Target, a carrier domain-containing protein from Nocardia (possibly a single domain of it): MTAAFVVGERVSEMFRRGLHVTEIDVDIPLLDYGLDSVRSAELVIELERAFGVEITDAEAAELYTARDVIDCVTTKMGHTGVGA

Starting binder, a 122-residue nanobody: EVQLVESGGGVVQPGGSLRLSCAASGFTFSNYVMYWYRQAAGIERELIASIADDGSTYYVDSVKGRFTISRDNSENTMYLQMNSLRAEDTGLYYCAAVDAREGGFGGVTDYWGQGTLVTVSS

The two are predicted to dock like this:
């Protein structure tokens, strides 16, 4: 399994739980599933803890879809050299 | 001075129909994703349906096939047609709006109405 695939499965599970939906299409805007200011803040914190990465507010504002989140997290895990 | 004003709630028998409206002002309606949420007593407010700025729709499984969300950008109004109503549909129905151009996790500004009550009496 690639790192992106493993990250993708974990991110999808987190968003299904956090947005209370049964399925997430990684290319559909998260706004369509009811992303609001409270849920977005909670999910960013959960992502940082789950993957051991830091996501700034400016970076978070550019993450529109689950695919965007997966790409961001995967890149950050590679940059820090953290093999967790 | 953004305003979202819901209307159309009421008391209806199981199997009945209601149409909710959400009249919006104070922002460019066509740029916004619009939402209907429902809050039953003792339950966290939950998303029911959304309609994006491009007209695409999303429904949670419990209302698919019974509810239809729509919008009229010329009237700055969103609607929820509710058919085949059930006792579990009872609750306070809110509309909400988020600027589609802000789309990310940070900086989301969400607007909420005050709600309209729907009671499905068995």
């Amino acid at each position: 399994m690639t790192a992106a695939f493993v990250v993708g499965e974990r991110v999808s599970e987190m968003f299904r739980r956090g947005l209370h939906v049964t399925e997430i299409d990684v290319d559909i805007p998260l706004l369509d599933y009811g992303l609001d200011s409270v849920r977005s803040a909670e999910l960013v914190i959960e992502l940082e803890r789950a993957f051991g990465v830091e996501i700034t507010d400016a970076e978070a504002a550019e993450l529109y879809t689950a695919r965007d989140v997966i790409d961001c997290v995967t890149t950050k895990m590679g940059h820090t050299g953290v093999g967790a | 001075e953004v305003q979202l004003v819901e209307s159309g709630g009421g008391v209806v028998q199981p199997g009945g129909s209601l149409r909710l409206s959400c009249a919006a002002s104070g922002f460019t309606f066509s740029n916004y994703v619009m939402y209907w949420y429902r809050q039953a007593a003792g339950i966290e407010r939950e998303l029911i349906a959304s309609i994006a700025d491009d007209g695409s729709t999303y429904y949670v499984d419990s209302v698919k096939g019974r509810f239809t969300i729509s919008r009229d950008n010329s009237e700055n109004t969103m609607y929820l047609q509710m058919n085949s109503l059930r006792a579990e549909d009872t609750g306070l129905y809110y509309c909400a709006a988020v600027d589609a151009r802000e789309g990310g996790f940070g900086g989301v500004t969400d607007y909420w109405g005050q709600g309209t009550l729907v009671t499905v009496s068995s």

The site on the target combines hydrophobic residues (Leu30, Leu35, Leu43, Val44, Leu63) with acidic Asp32 and Asp36 and the backbone from Ala60 to Tyr64. Numbering is sequential along each chain and follows no antibody scheme. All structures and binding effects here are computed, not measured.

## Mutant 1

Binder CDR3 takes two mutations, glycine 104 to serine and phenylalanine 105 to leucine. Gly104 grazes the target, while Phe105 sits in a hydrophobic pocket, reaching target Phe15 and Val69. Predicted binding is up versus the start, making this the running best.

Ser104 hydrogen-bonds to the backbone of target Ala61 and rests against Tyr64. Leu105 reaches less deeply but forms a backbone hydrogen bond with target Leu63. Either mutation could account for the gain.

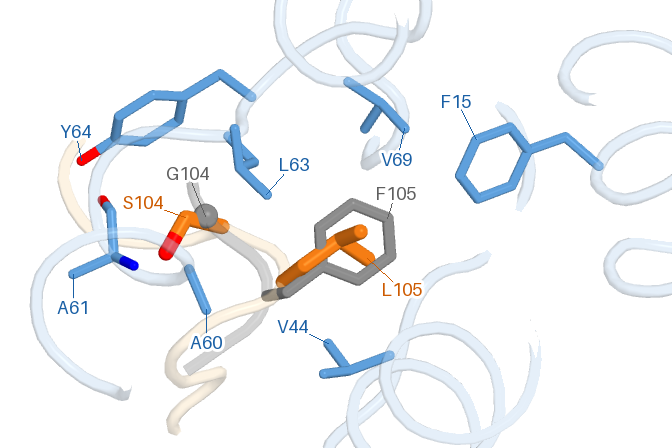
Glycine 104 to serine and phenylalanine 105 to leucine (old side chain gray, new orange), with target Phe15, Ala61, Leu63 and Tyr64 in blue. Each close-up shows one of several predicted models, with close polar atoms joined by dashes; the description keeps to bonds found in a majority of the models.

## Mutant 2

The mutation is glycine 107 to leucine, at a CDR3 position with no stable target contact. The variant is predicted to bind more tightly and becomes the running best.

Leu107 lies across target Leu35, Asp36 and Ser37, and its backbone hydrogen-bonds to Ser40. Binder Val108 gives up its contacts with the first two, so leucine probably covers this patch better than its neighbour can.

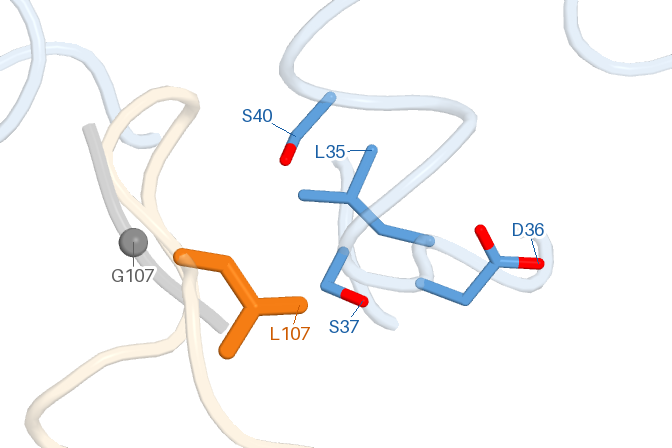
Glycine 107 to leucine, beside target Leu35, Asp36, Ser37 and Ser40.

## Mutant 3

Serine 50 to leucine replaces a CDR2 residue that hydrogen-bonds to the backbone of target Asp32. With this mutation, the nanobody is expected to bind far less strongly, and Ser50 stays.

No reliable bound arrangement emerges. Leucine lacks the hydroxyl and may be too bulky so close to the target's backbone.

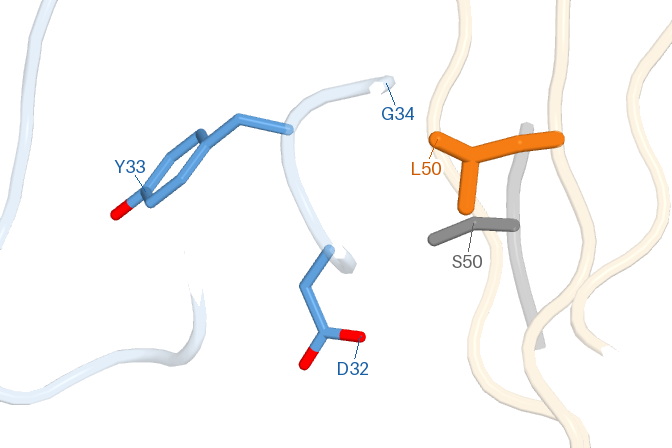
Serine 50 to leucine, near target Asp32, Tyr33 and Gly34.

## Mutant 4

Leucine 105 to phenylalanine restores the binder's starting residue where leucine touches target Leu30, Leu35, Ser40, Leu43, Val44 and Leu63. Computed binding is far down versus the running best, so Leu105 stays.

The ring reaches target Phe15 and Val69 again, but binder Arg101 and Ser104 lose hydrogen bonds to target Tyr64 and Ala60, respectively. Deeper filling seems to come at the expense of the surrounding loop's fit.

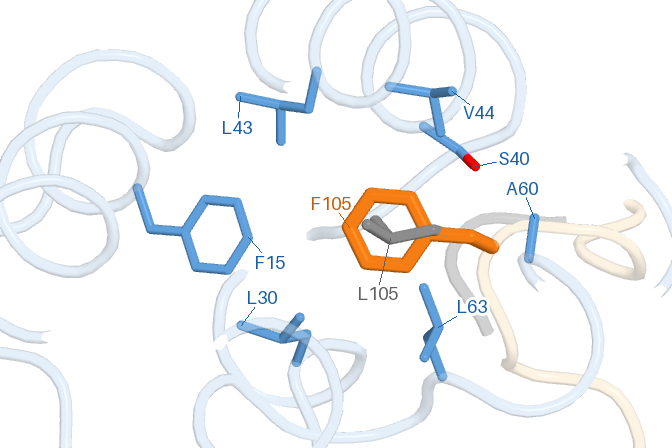
Leucine 105 to phenylalanine, among target Phe15, Leu30, Val44 and Leu63.

## Mutant 5

Leucine 105 to glutamine puts a polar binder side chain of similar size in the same pocket. The modelled complex binds far less tightly than the running best, which stands.

The binder cannot be placed with confidence. Burying an amide among hydrophobic side chains probably costs hydrogen bonds to water that the pocket cannot replace.

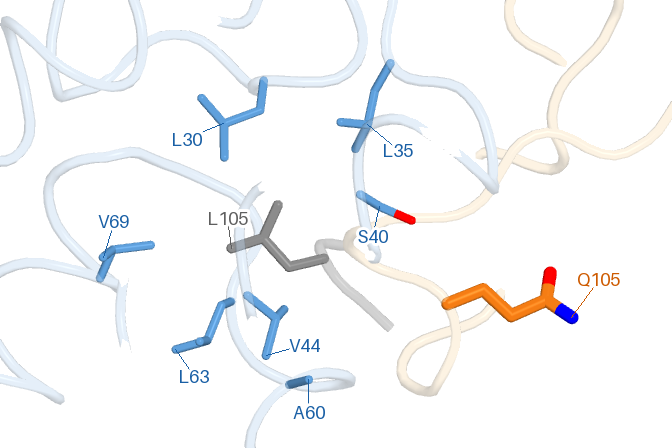
Leucine 105 to glutamine, laid onto the earlier pose among target Leu30, Leu35, Val44 and Leu63.

## Mutant 6

Serine 56 to histidine enlarges a CDR2 residue that only brushes target Asp32. Edited this way, the nanobody is predicted to bind far more strongly, and it becomes the running best.

His56 lies against target Asp32 and hydrogen-bonds to its backbone. Binder Tyr35 moves its hydrogen bond from the backbone of target Leu31 to that of Leu35, and binder Tyr37 gains one to target Asp36. The benefit may come from both the new anchor and this rearranged tyrosine network.

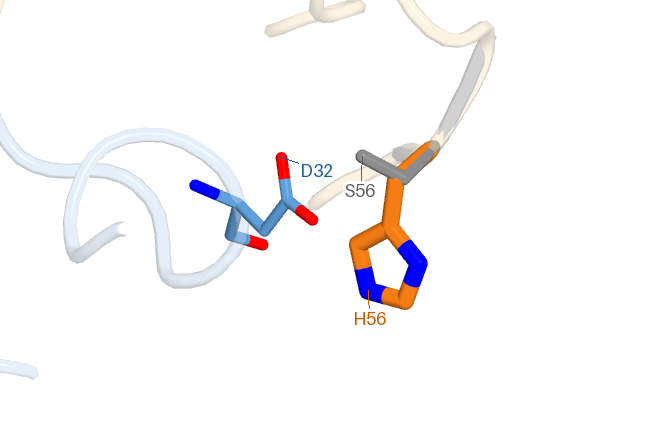
Serine 56 to histidine at target Asp32, with the old binder laid onto the new pose.

## Mutant 7

The binder mutations are tyrosine 58 to asparagine and arginine 101 to tyrosine. Tyr58 contacts target Val21, Tyr33 and Gly34 and hydrogen-bonds to Arg39 and the Leu19 backbone. Arg101 bonds through its backbone to target Tyr64. Predicted binding is sharply down, and neither mutation is kept.

Asn58 bonds to the backbone of target Asp32, and Tyr101 hardly meets target Tyr64. The binder shifts and loses the tyrosine network. Removing the ring at 58 is a plausible cause, though it is not tested alone.

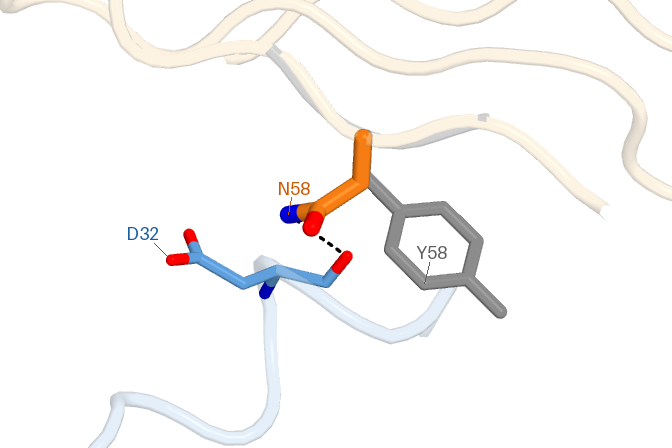
Tyrosine 58 to asparagine near target Asp32, with the old binder laid onto the new pose.

## Mutant 8

Tyrosine 58 to arginine is paired with serine 104 to glycine. Binder Tyr58 spans target Val21, Tyr33 and Arg39, while Ser104 bonds to the target backbone at Ala60 and Ala61. The variant is computed to bind much less tightly and is dropped.

Arg58 still touches target Tyr33 and Gly34 and bonds to the His20 backbone, but it loses Leu19, Val21 and the like-charged Arg39. Gly104 keeps only faint contacts. Both losses may contribute.

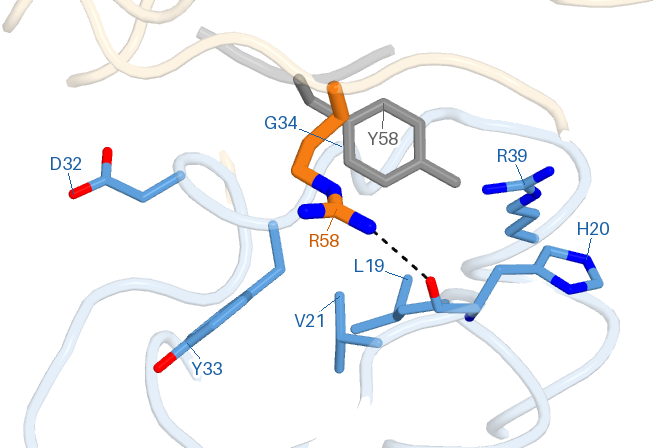
Tyrosine 58 to arginine, among target His20, Val21, Tyr33 and Arg39.

## Mutant 9

Aspartate 54 to glycine comes with serine 104 to aspartate. Binder Asp54 sits near the like charge of target Asp32, and Ser104 holds the backbone of target Ala60 and Ala61. So mutated, the nanobody is expected to bind far less strongly, and the running best is unchanged.

Gly54 makes no lasting contact. Asp104 stays against target Ala61 and Tyr64 without the hydrogen bonds, presumably because a carboxylate cannot donate to backbone carbonyls. Any relief of repulsion at 54 is hidden in the pair.

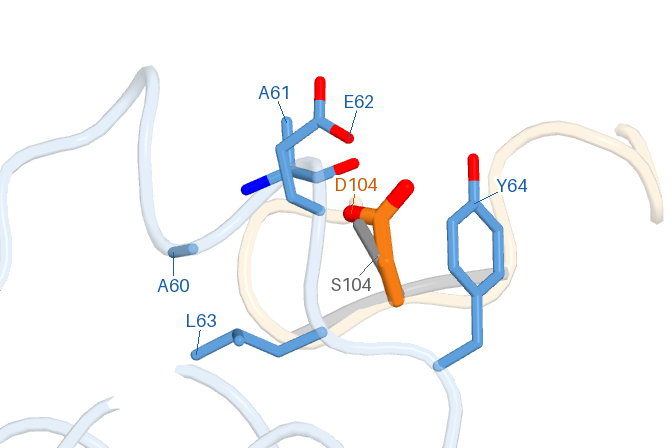
Serine 104 to aspartate, beside target Ala60, Ala61, Glu62 and Tyr64.

## Mutant 10

CDR3 takes glycine 103 to arginine and serine 104 to glycine. Gly103 skims target Leu31, Leu35 and Tyr64, and Ser104 bonds to the target backbone. Modelled binding is down versus the running best, and the pair is set aside.

Arg103 rests on target Leu31, Gly104 loses the serine's bonds, and the loop's backbone hydrogen bonds rearrange. The added contact may partly offset the missing hydroxyl, but the effects cannot be separated.

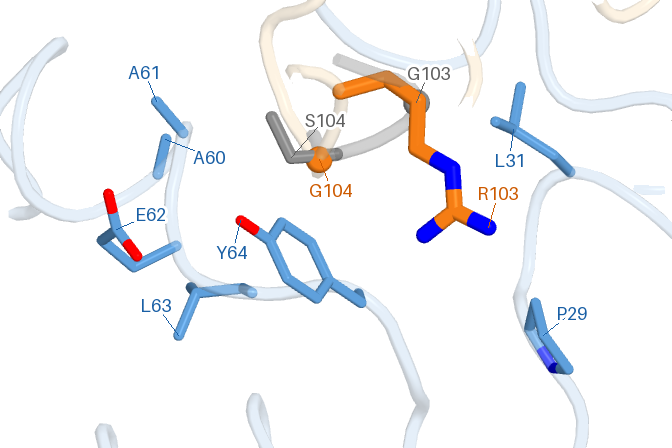
Glycine 103 to arginine and serine 104 to glycine, near target Leu31, Ala60, Ala61 and Tyr64.

## Mutant 11

Leucine 107 to arginine puts a charge on the binder residue covering target Leu35, Asp36 and Ser37. The complex is predicted to bind far less tightly, so Leu107 stays.

Arg107 forms no salt bridge with target Asp36 and only grazes Ala61. The binder shifts and the tyrosine network breaks. Despite its aspartate, this patch appears to prefer nonpolar cover.

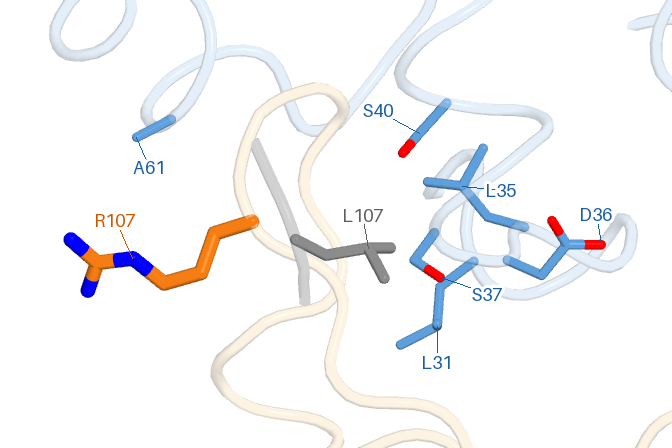
Leucine 107 to arginine, with target Leu35, Asp36, Ser37 and Ala61.

## Mutant 12

Leucine 105 to phenylalanine is tried with binder His56 now present. Here the leucine touches target Leu30, Leu35 and Val44, and its backbone bonds to Ser40, Ala60 and Leu63. With the ring in its place, the nanobody is predicted to bind far less strongly, and Leu105 is retained.

Phe105 reaches more of the pocket but loses those backbone bonds, and the shifted binder loses the tyrosine network. As in mutant 4, extra bulk seems to unseat the loop.

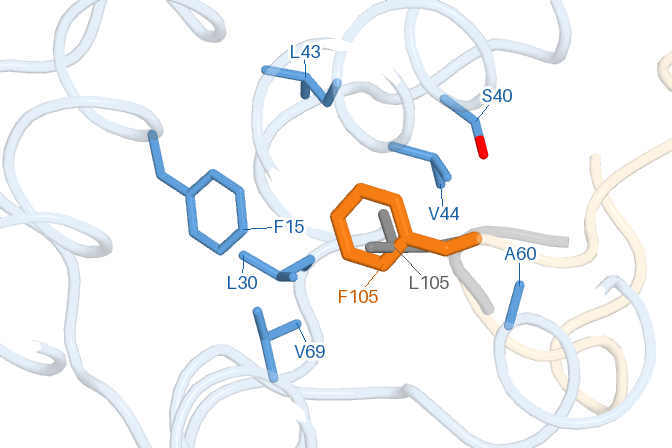
Leucine 105 to phenylalanine, among target Phe15, Ser40, Ala60 and Val69.

## Mutant 13

Leucine 107 to threonine shortens the binder side chain lying over target Leu35, Asp36 and Ser37. Computed binding is down versus the running best, which stands.

Thr107 touches target Ala61 instead, and the binder moves, again giving up the tyrosine network. Threonine is probably too short and polar to cover the patch, though less disruptive than arginine.

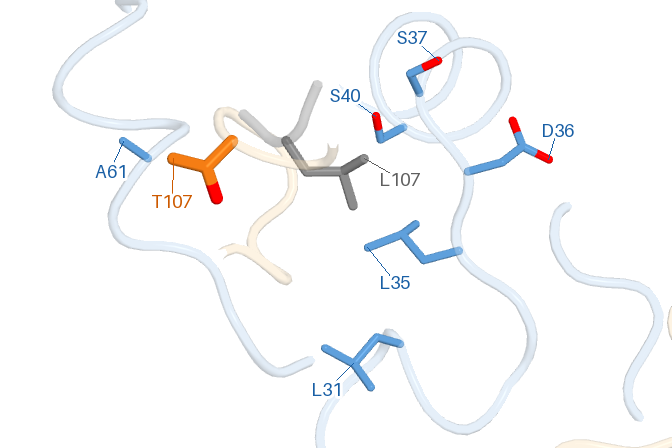
Leucine 107 to threonine, with target Leu35, Asp36, Ser37 and Ala61.

## Mutant 14

The binder mutations are tyrosine 35 to histidine and aspartate 54 to arginine. Tyr35, in CDR1, bonds to the backbone of target Leu35 and touches Asp36, while Asp54 lies near target Asp32. The variant is modelled to bind far less tightly and is not kept.

There is no dependable structure to inspect. Arginine could in principle pair with target Asp32, and histidine may fall short of tyrosine's reach, but neither effect is isolated.

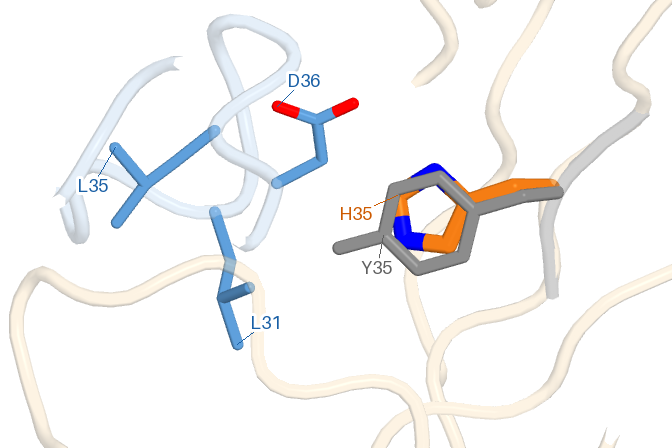
Tyrosine 35 to histidine, laid onto the earlier pose near target Leu31, Leu35 and Asp36.

## Mutant 15

Valine 108 to proline alters a CDR3 residue in only light contact with target Ser37. The edited nanobody is expected to bind much less strongly, so Val108 stays.

Pro108 has no persistent contact, and the tyrosine network is lost. Valine's slight contact hardly explains so large a drop; proline may instead constrain the loop's backbone.

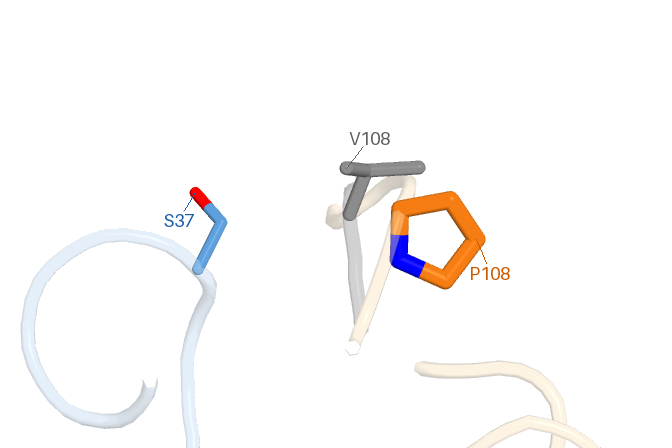
Valine 108 to proline, near target Ser37.

## Mutant 16

Leucine 105 to phenylalanine and leucine 107 to proline change the binder residues in the pocket and over target Leu35, Asp36 and Ser37. Predicted binding is far down, and neither mutation is carried forward.

The binder's placement is too uncertain to read contacts. Phenylalanine is already unfavorable alone, so any further harm from proline is unresolved.

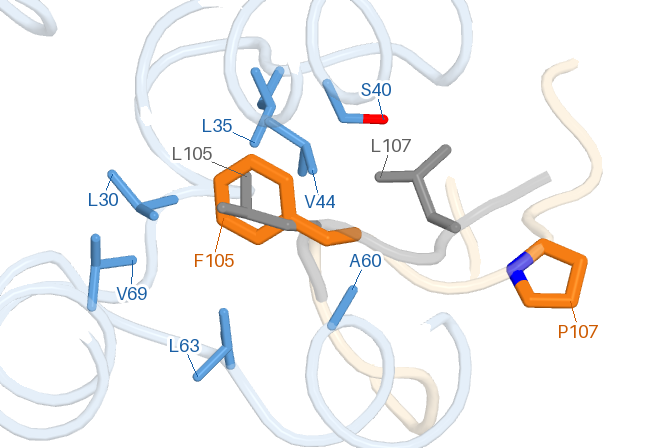
Leucine 105 to phenylalanine and leucine 107 to proline, with target Leu30, Leu35, Ser40 and Leu63.

## The best design and what the predictions favor

Mutant 6 is the overall best: EVQLVESGGGVVQPGGSLRLSCAASGFTFSNYVMYWYRQAAGIERELIASIADDGHTYYVDSVKGRFTISRDNSENTMYLQMNSLRAEDTGLYYCAAVDAREGSLGLVTDYWGQGTLVTVSS

It carries Ser104, Leu105, Leu107 and His56. Its interface is confidently modelled, and its predicted binding is far stronger than that of the start.

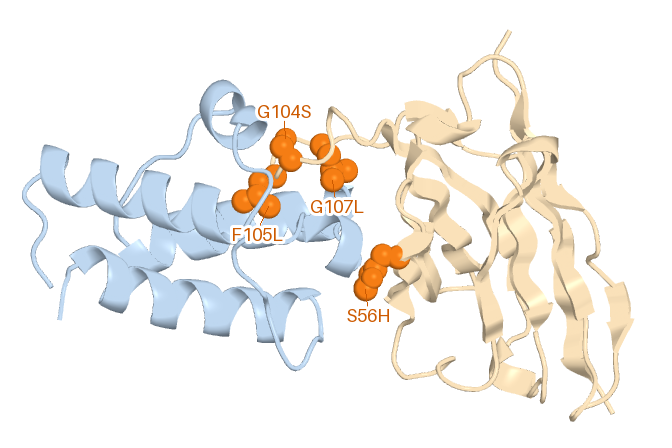
The final complex, with the target pale blue, the binder pale orange and side chains that differ from the start as orange spheres.

The predictions favor a CDR3 that enters the target's hydrophobic pocket while keeping its hydrogen bonds at the rim. At binder position 105, leucine does better than bulkier phenylalanine or polar glutamine. At 107, leucine covering target Leu35 to Ser37 beats glycine, threonine and arginine. A small hydrogen-bond donor such as serine appears to suit 104, although that position is never changed alone.

Outside CDR3, they favor side chains that bond to the target's backbone, most clearly binder His56 at target Asp32. Binder Tyr35, Tyr37 and Tyr58 combine ring contacts with hydrogen bonds and look worth keeping, though their separate contributions are untested. The predictions argue against a bulky residue such as leucine at binder position 50, against proline at 108, and against deeper pocket contact gained at the cost of the loop's hydrogen bonds.